The target is a transglycosylase SLT domain-containing protein from Candidatus Wolfebacteria.

Target sequence: MKHYNKKALVALIGMIMTTLLSNTMTAIAQYEIPKPGGSVQLRPLTAQEDAKVYLIQQVGVKEYKQWNRVISAESEWKQEAINRKTGDYCLAQINEESWDAVAQRLDLDYKNDYKDCLELAIIIQEEIGWSAWNSSKHRWGR

Starting minibinder sequence: MTIEELIELIKKLASEGNVEGVRKAGKELIKKLKEEGKDEKADDYAEVVEESDSLKLILAVVYAIEDEQ

Here is the predicted structure of the unmutated complex.
């Protein structure tokens, strides 16, 4: 049987990569070095570009397209986005009152780490679907 | 060129930092995917990469398409 859950596999790879990144950062940092003659512009990856790449890796391109609409509507891809009136934080504008206990249980620092914000958002979507973002549906639901 | 050959070409051009080459090969990939009836994958690729100059984002999309071949 060659079928496996891509989400579970990617989550496992993410945990492994986090541990390995602590030990292999020098080698991995080379991804951003401009190449002679070919890339006058390996532009510094914006935080937005890093988050989009990560999300595609976690959920695939098809699901990413929906996430792109939602996250654009919620935060404009700004990890630092905060709506203090509602208590919504990070890329996906995760509601603290609703989800902080889950985040703490899963050790996800969603307010400060964009990968944890996205991982928590994916978990929320799996649990209750896109209804978690109904307040902005008029912007992303098309 | 086959879809697989175009994917490998895009990877090579991206490793060389050749943004123009990647975009040209990407347009050929879109065309080839549509010719083979894989319109959804062609649309997925186009929607994500047409607004980006990020070779890393384009590669992430290409890798996702490759996994489905």

The structures and binding effects described here, however plausible, are computed predictions and have not been measured.

With S54E+K56I, the binder may well bind the target less avidly than the starting design, which serves as the first reference. The binder's loop residue Ser54 becomes acidic, while Lys56 in helix 4 trades its positive charge for a branched hydrophobic side chain. Neither design has a reliable placement on the target, so contacts cannot explain the decline. Both substitutions are dropped.

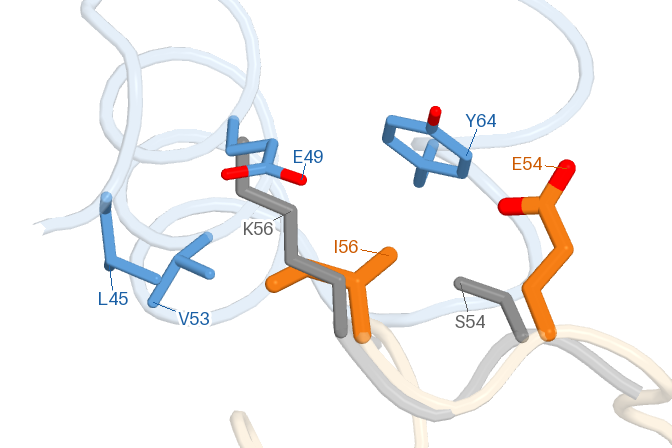
S54E+K56I near target Leu45, Glu49, Val53 and Tyr64, with the reference laid onto the variant's tentative pose, old side chains in gray, new ones in orange and target residues in blue. Here and below, any dashes link polar atoms that lie close in one sampled model; the text follows the consensus of the predictions, so the two can differ.

If we introduce K56M, we can expect looser binding. Methionine keeps much of lysine's length and flexibility at binder position 56 but carries no charge. The docking is uncertain before and after, leaving no contact to account for the result, and the starting design remains the reference.

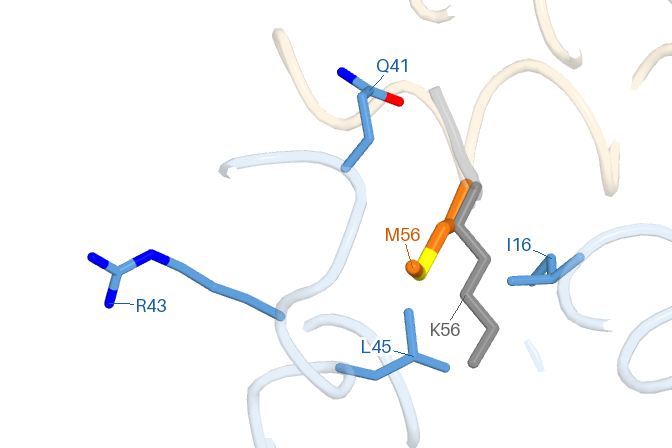
K56M near target Ile16, Gln41, Arg43 and Leu45, with the reference laid onto the variant's tentative pose.

For this binder, D67Y is predicted to be roughly binding-neutral. An aromatic ring replaces a short acid near the end of helix 4, offering more surface for packing, yet the binder still finds no dependable site on the target. Asp67 stays.

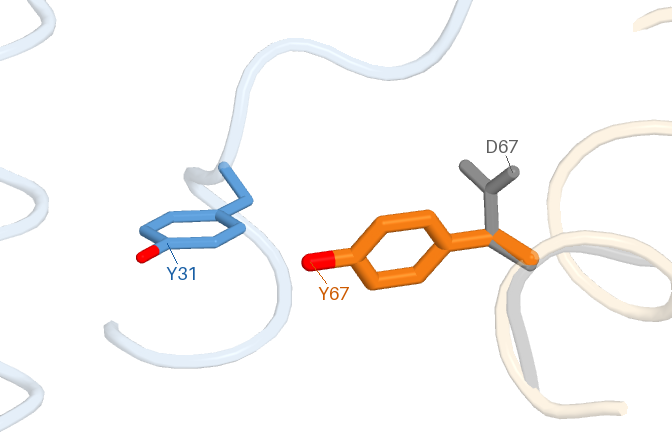
D67Y near target Tyr31, with the reference laid onto the variant's tentative pose.

E16Q+E47D and its computed consequence for complex formation: a large gain. The binder now settles into a defined pose, in which Asp47 on helix 3 rests against target Lys65 and forms a salt bridge with it. Gln16, on binder helix 1, makes no consistent target contact. Aspartate is one methylene shorter than glutamate and may hold its charge in a better place for the lysine, although removing the charge at position 16 could also matter. The pair is carried forward as the new reference.

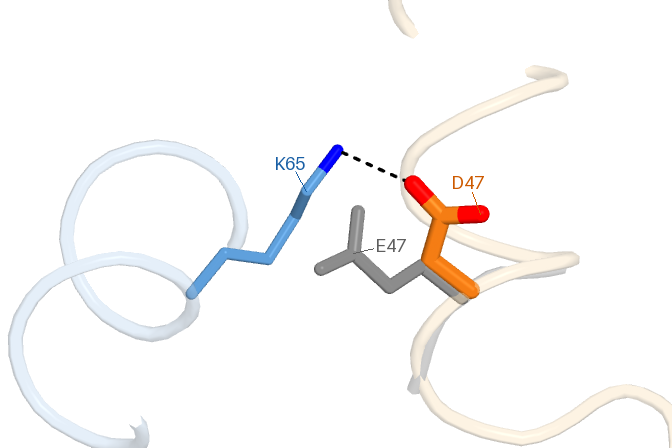
E47D beside target Lys65, with the previous binder laid onto the new pose.

The L55E+K56L variant's engagement with the target is predicted to intensify. On binder helix 4, Leu55 has no regular partner, whereas Glu55 forms a salt bridge with target Arg43. Next door, Lys56 lies against target Leu45 and Val53, while its replacement Leu56 nestles against Leu42, Arg43 and Leu45. An acid beside a hydrophobic residue plausibly suits this target loop, where an arginine sits among leucines. The binder also docks differently, so neither substitution can take sole credit. Both join the reference.

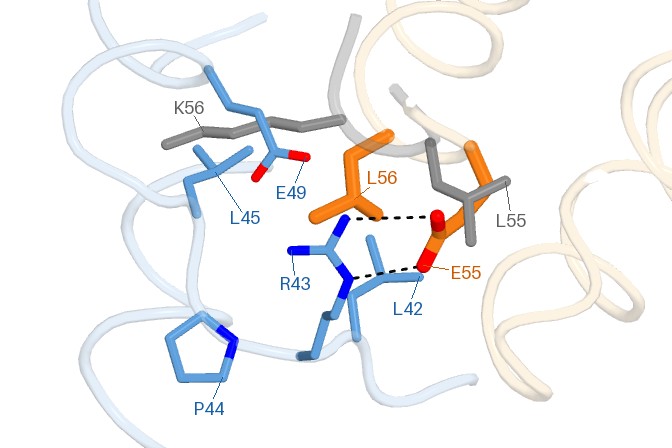
L55E+K56L with target Leu42, Arg43, Pro44, Leu45 and Glu49, the previous binder laid onto the new pose.

With E55D+L59F, the binder is expected to bind far less avidly. In the reference, binder Glu55 pairs with target Arg43, and Leu59, a turn further along helix 4, leans on target Leu42. The variant has no trustworthy pose. The shorter acid may fail to reach the arginine, or the phenyl ring may crowd the loop. Neither substitution is kept.

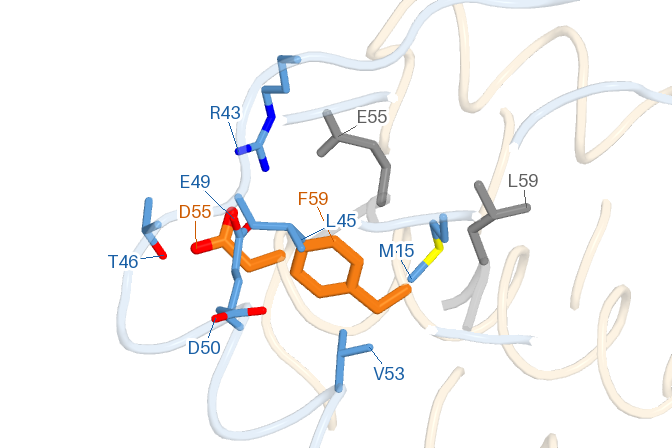
E55D+L59F laid onto the reference pose, with target Met15, Arg43, Leu45, Thr46, Glu49, Asp50 and Val53.

If we introduce D47E+I65K, the prediction is much looser binding. Binder Asp47, the salt-bridge partner of target Lys65, reverts to glutamate, and binder Ile65, which has no lasting target contact, becomes a charged residue on helix 4. The defined pose disappears. This fits a preference for the shorter acid at position 47, but losing the isoleucine could also unsettle the binder's own packing. The reference stands.

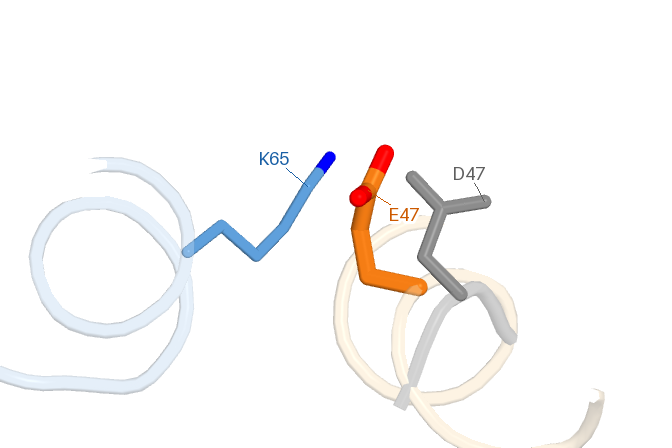
D47E laid onto the reference pose beside target Lys65.

For this binder, A14P+D44N greatly hinders predicted binding. Ala14 on helix 1 only grazes target Leu42, while Asp44 on helix 3 sits against target Lys62 and Lys65, forming a salt bridge with the latter. The variant cannot be placed reliably. Asparagine removes the charge that complements those lysines, and proline tends to break a helix, so either could be responsible. Both are discarded.

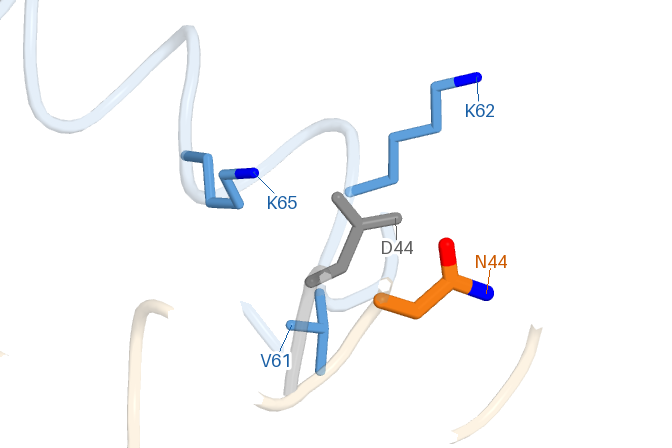
D44N laid onto the reference pose, with target Val61, Lys62 and Lys65.

D47N+Y63F has a large loss as its modelled consequence for complex formation. Binder Asn47 still touches target Lys65, but the neutral amide cannot keep aspartate's salt bridge. The pose shifts, and binder Asp44 also stops packing against that lysine. On helix 4, Tyr63 brushes target Met15, whereas Phe63 has no steady partner. The lost charge pair seems the likelier cause, though it is not tested alone. The reference is unchanged.

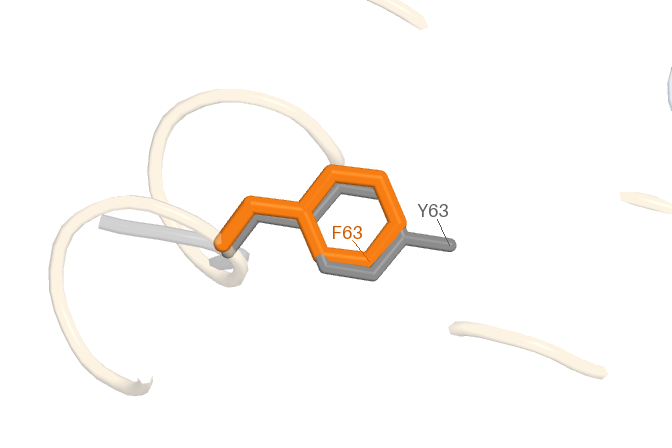
Y63F with the reference laid onto the variant's pose and no target residue near enough to draw.

The K11L+D44Y variant's engagement with the target is predicted to fade sharply. The binder adopts a different pose, with Leu11 on helix 1 against target Ile56, where Lys11 only skims target Val40. Tyr44 finds no regular partner, giving up Asp44's contacts with target Lys62 and Lys65, salt bridge included. The new hydrophobic contact apparently does not make up for what is lost, and the variant is set aside.

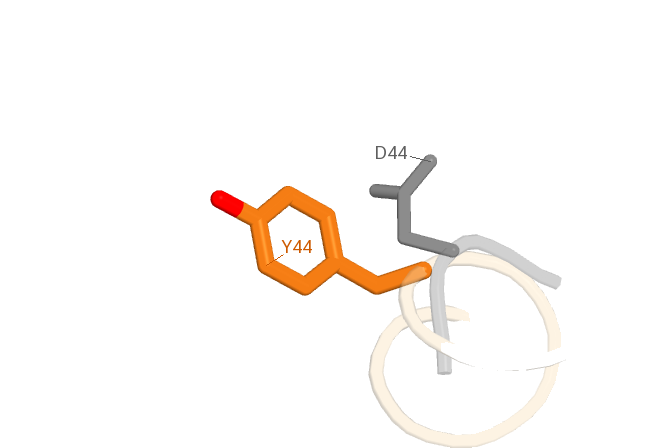
D44Y with the reference laid onto the variant's pose and no target residue within drawing range.

With D47W+V61A, the modelled binder binds much less avidly. Trp47 spreads over target Tyr64, Lys65 and Asn68 but cannot form Asp47's salt bridge. On helix 4, binder Val61 lightly touches target Ile56 and Val61, and Ala61 keeps only the second contact. As the pose shifts, binder Glu40 gains a salt bridge to target Lys62 and binder Leu57 meets target Val53, while binder Asp44 and Val48 lose their packing against target Lys65 and Tyr64, respectively. Broader coverage at position 47 seems a poor exchange for a well-placed charge, though the smaller alanine may contribute. Neither substitution is retained.

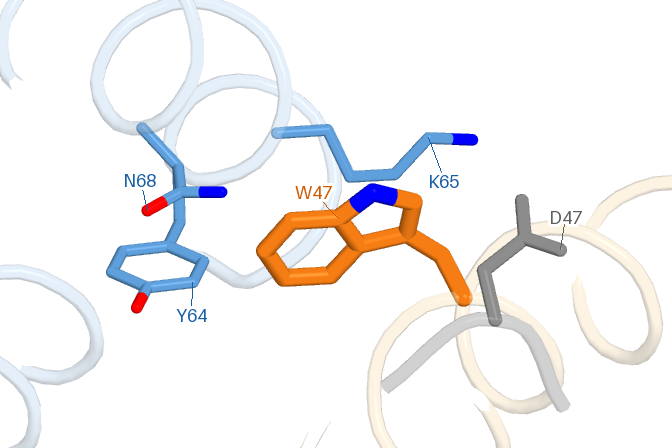
D47W with target Tyr64, Lys65 and Asn68.

If we introduce L57V, we can expect tighter binding. Leu57 on binder helix 4 lies against target Lys52 and Ile56, while the smaller Val57 lies against Glu49 and Lys52. Elsewhere, binder Glu51 gains a hydrogen bond to target Asn68. The improvement belongs to this single substitution, perhaps because a more compact hydrophobic side chain lets the neighbouring surfaces fit more closely. Val57 enters the reference.

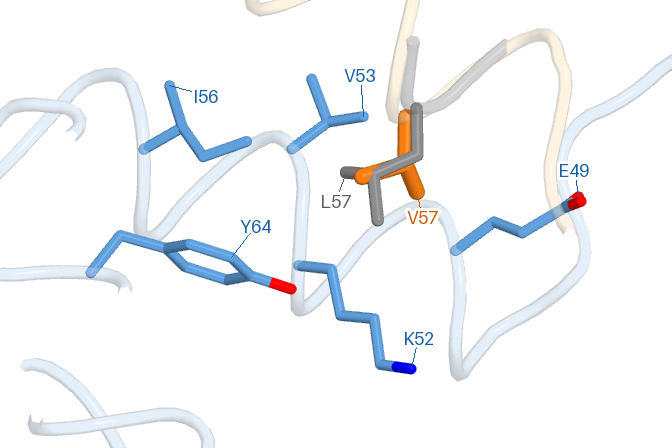
L57V with target Glu49, Lys52, Val53, Ile56 and Tyr64.

For this binder, E51S+S54K is predicted to hinder binding severely. In the reference, Glu51 on helix 3 hydrogen-bonds to target Asn68, and the loop residue Ser54 both touches and hydrogen-bonds to target Glu49. The variant has no dependable pose. Serine may be too short at position 51, and lysine, despite a charge complementary to Glu49, may be too long for position 54. Both are rejected.

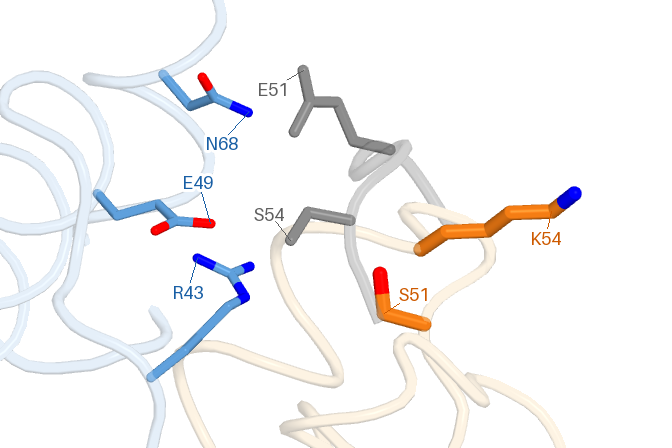
E51S+S54K with target Arg43, Glu49 and Asn68.

E55L+D67L and its computed effect on complex formation: a large loss. Restoring leucine at binder position 55 removes the acid that pairs with target Arg43, and the docking becomes uncertain. Binder Asp67 has no regular target contact, which points toward position 55, although replacing two acids with leucines also makes helix 4 considerably more hydrophobic. The reference keeps both acids.

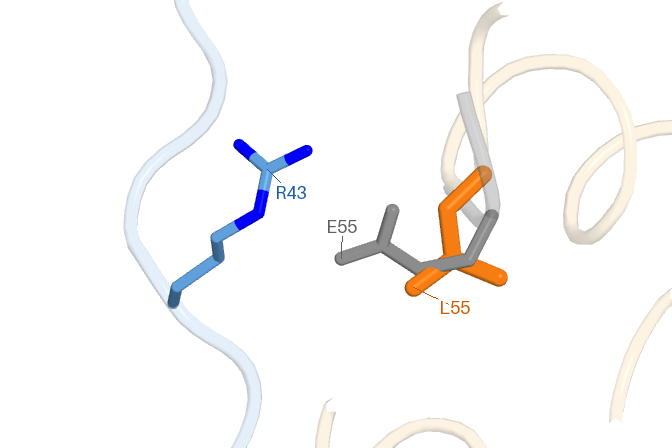
E55L laid onto the reference pose beside target Arg43.

The D44E+L59F variant's engagement with the target is expected to fade steeply. Binder Asp44 contacts target Lys62 and Lys65, and binder Leu59 contacts target Leu42; with both enlarged, no reliable pose remains. Glutamate preserves the charge but may misplace the salt bridge to Lys65. Phe59 also appears in the unfavorable E55D+L59F variant, raising suspicion of the ring without isolating it. Neither substitution is adopted.

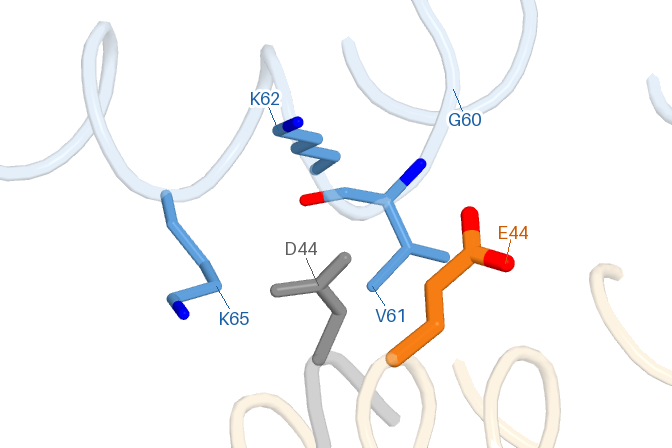
D44E laid onto the reference pose, with target Gly60, Val61, Lys62 and Lys65.

With E8Q+Y63F, the binder is predicted to bind about as before. Glu8 on helix 1 rests on target Pro36, a contact Gln8 does not keep, while Phe63 settles against target Met15 where Tyr63 has no steady partner. The pose shifts, bringing binder Leu9 and Leu13 against target Tyr31. These gains and losses may roughly cancel. The tolerance of Phe63 here also supports position 47 as the main problem in D47N+Y63F. The reference stays as it is.

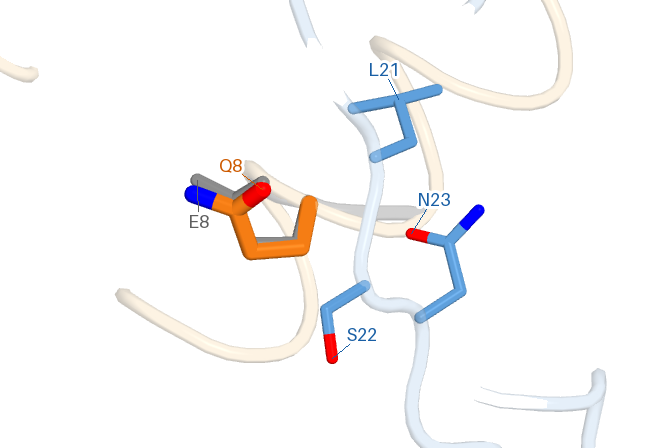
E8Q with target Leu21, Ser22 and Asn23, the reference laid onto the variant's pose.

If we introduce L56N+L59F, the computed result is far looser binding. Binder Leu56 fits against target Leu42, Arg43 and Leu45, and binder Leu59 shares the contact with Leu42. Without these two leucines, the binder has no well-defined placement. A small polar amide probably suits this hydrophobic patch poorly, and the larger ring may again interfere. Both leucines are retained.

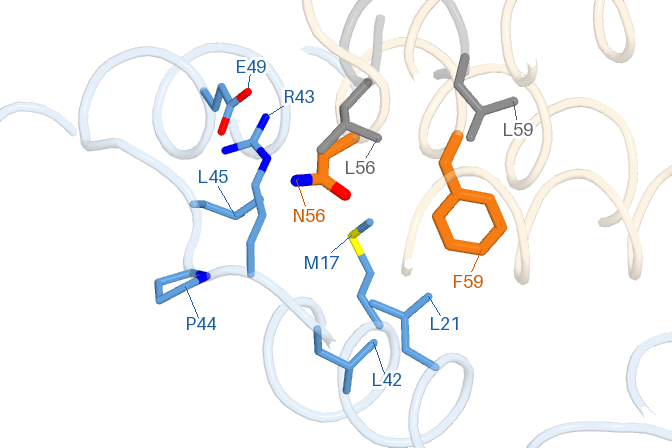
L56N+L59F with target Met17, Leu21, Leu42, Arg43, Pro44, Leu45 and Glu49.

For this binder, E55R+L59Y strongly hinders modelled binding. Arg55 puts a positive charge where Glu55 pairs with target Arg43, and Tyr59 puts a bulky ring where Leu59 meets target Leu42. No convincing pose survives. Charge repulsion and crowding are both plausible causes, and the variant is dropped.

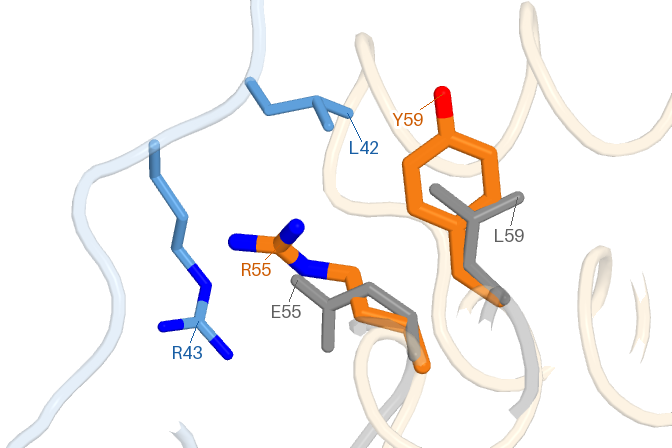
E55R+L59Y laid onto the reference pose, with target Leu42 and Arg43.

The best design overall carries E16Q+E47D+L55E+K56L+L57V. It is predicted to bind far better than the starting design, with a confidently modelled interface.

Final sequence: MTIEELIELIKKLASQGNVEGVRKAGKELIKKLKEEGKDEKADDYADVVEESDSELVILAVVYAIEDEQ

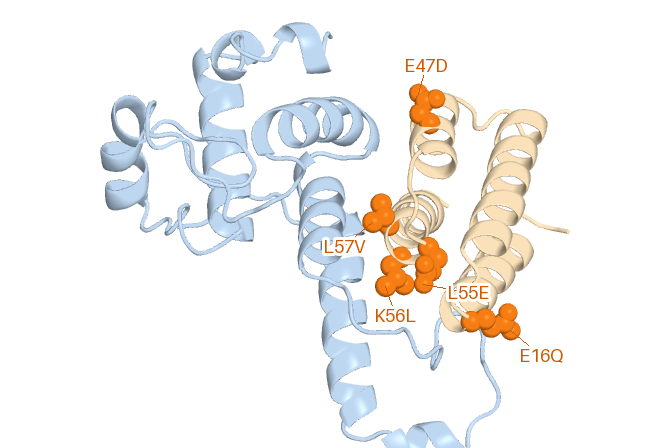
The whole final complex, with the target in pale blue, the binder in pale orange and the side chains that differ from the start as orange spheres.

Against this target, the predictions favor acids facing two basic sites, together with compact hydrophobic packing. On binder helix 3, the short acids Asp44 and Asp47 both pair with target Lys65. On helix 4, Glu55 pairs with target Arg43, while Leu56 and Leu59 cover the neighbouring loop around target Leu42. At binder position 57, beside target Glu49 and Lys52, valine is favored over leucine, the only gain traced to a single substitution.

Binder Glu51 and Ser54 supply hydrogen bonds to target Asn68 and Glu49, respectively, and appear worth preserving. The modelled interface also places binder Tyr45, Val48 and Val61 around target Val61, with Val48 reaching target Tyr64, binder Ala60 against target Val53, and binder Glu8 against target Pro36.

The predictions disfavor variants that neutralize or resize the acids at binder positions 44, 47 and 55, reverse the charge at 55, put asparagine at 56 or place an aromatic ring at 59. Each of these cautions is inferred from paired substitutions. Together they suggest that this target wants matched charges at the proper reach and modestly sized aliphatic side chains, and that added bulk is a poor replacement for a salt bridge.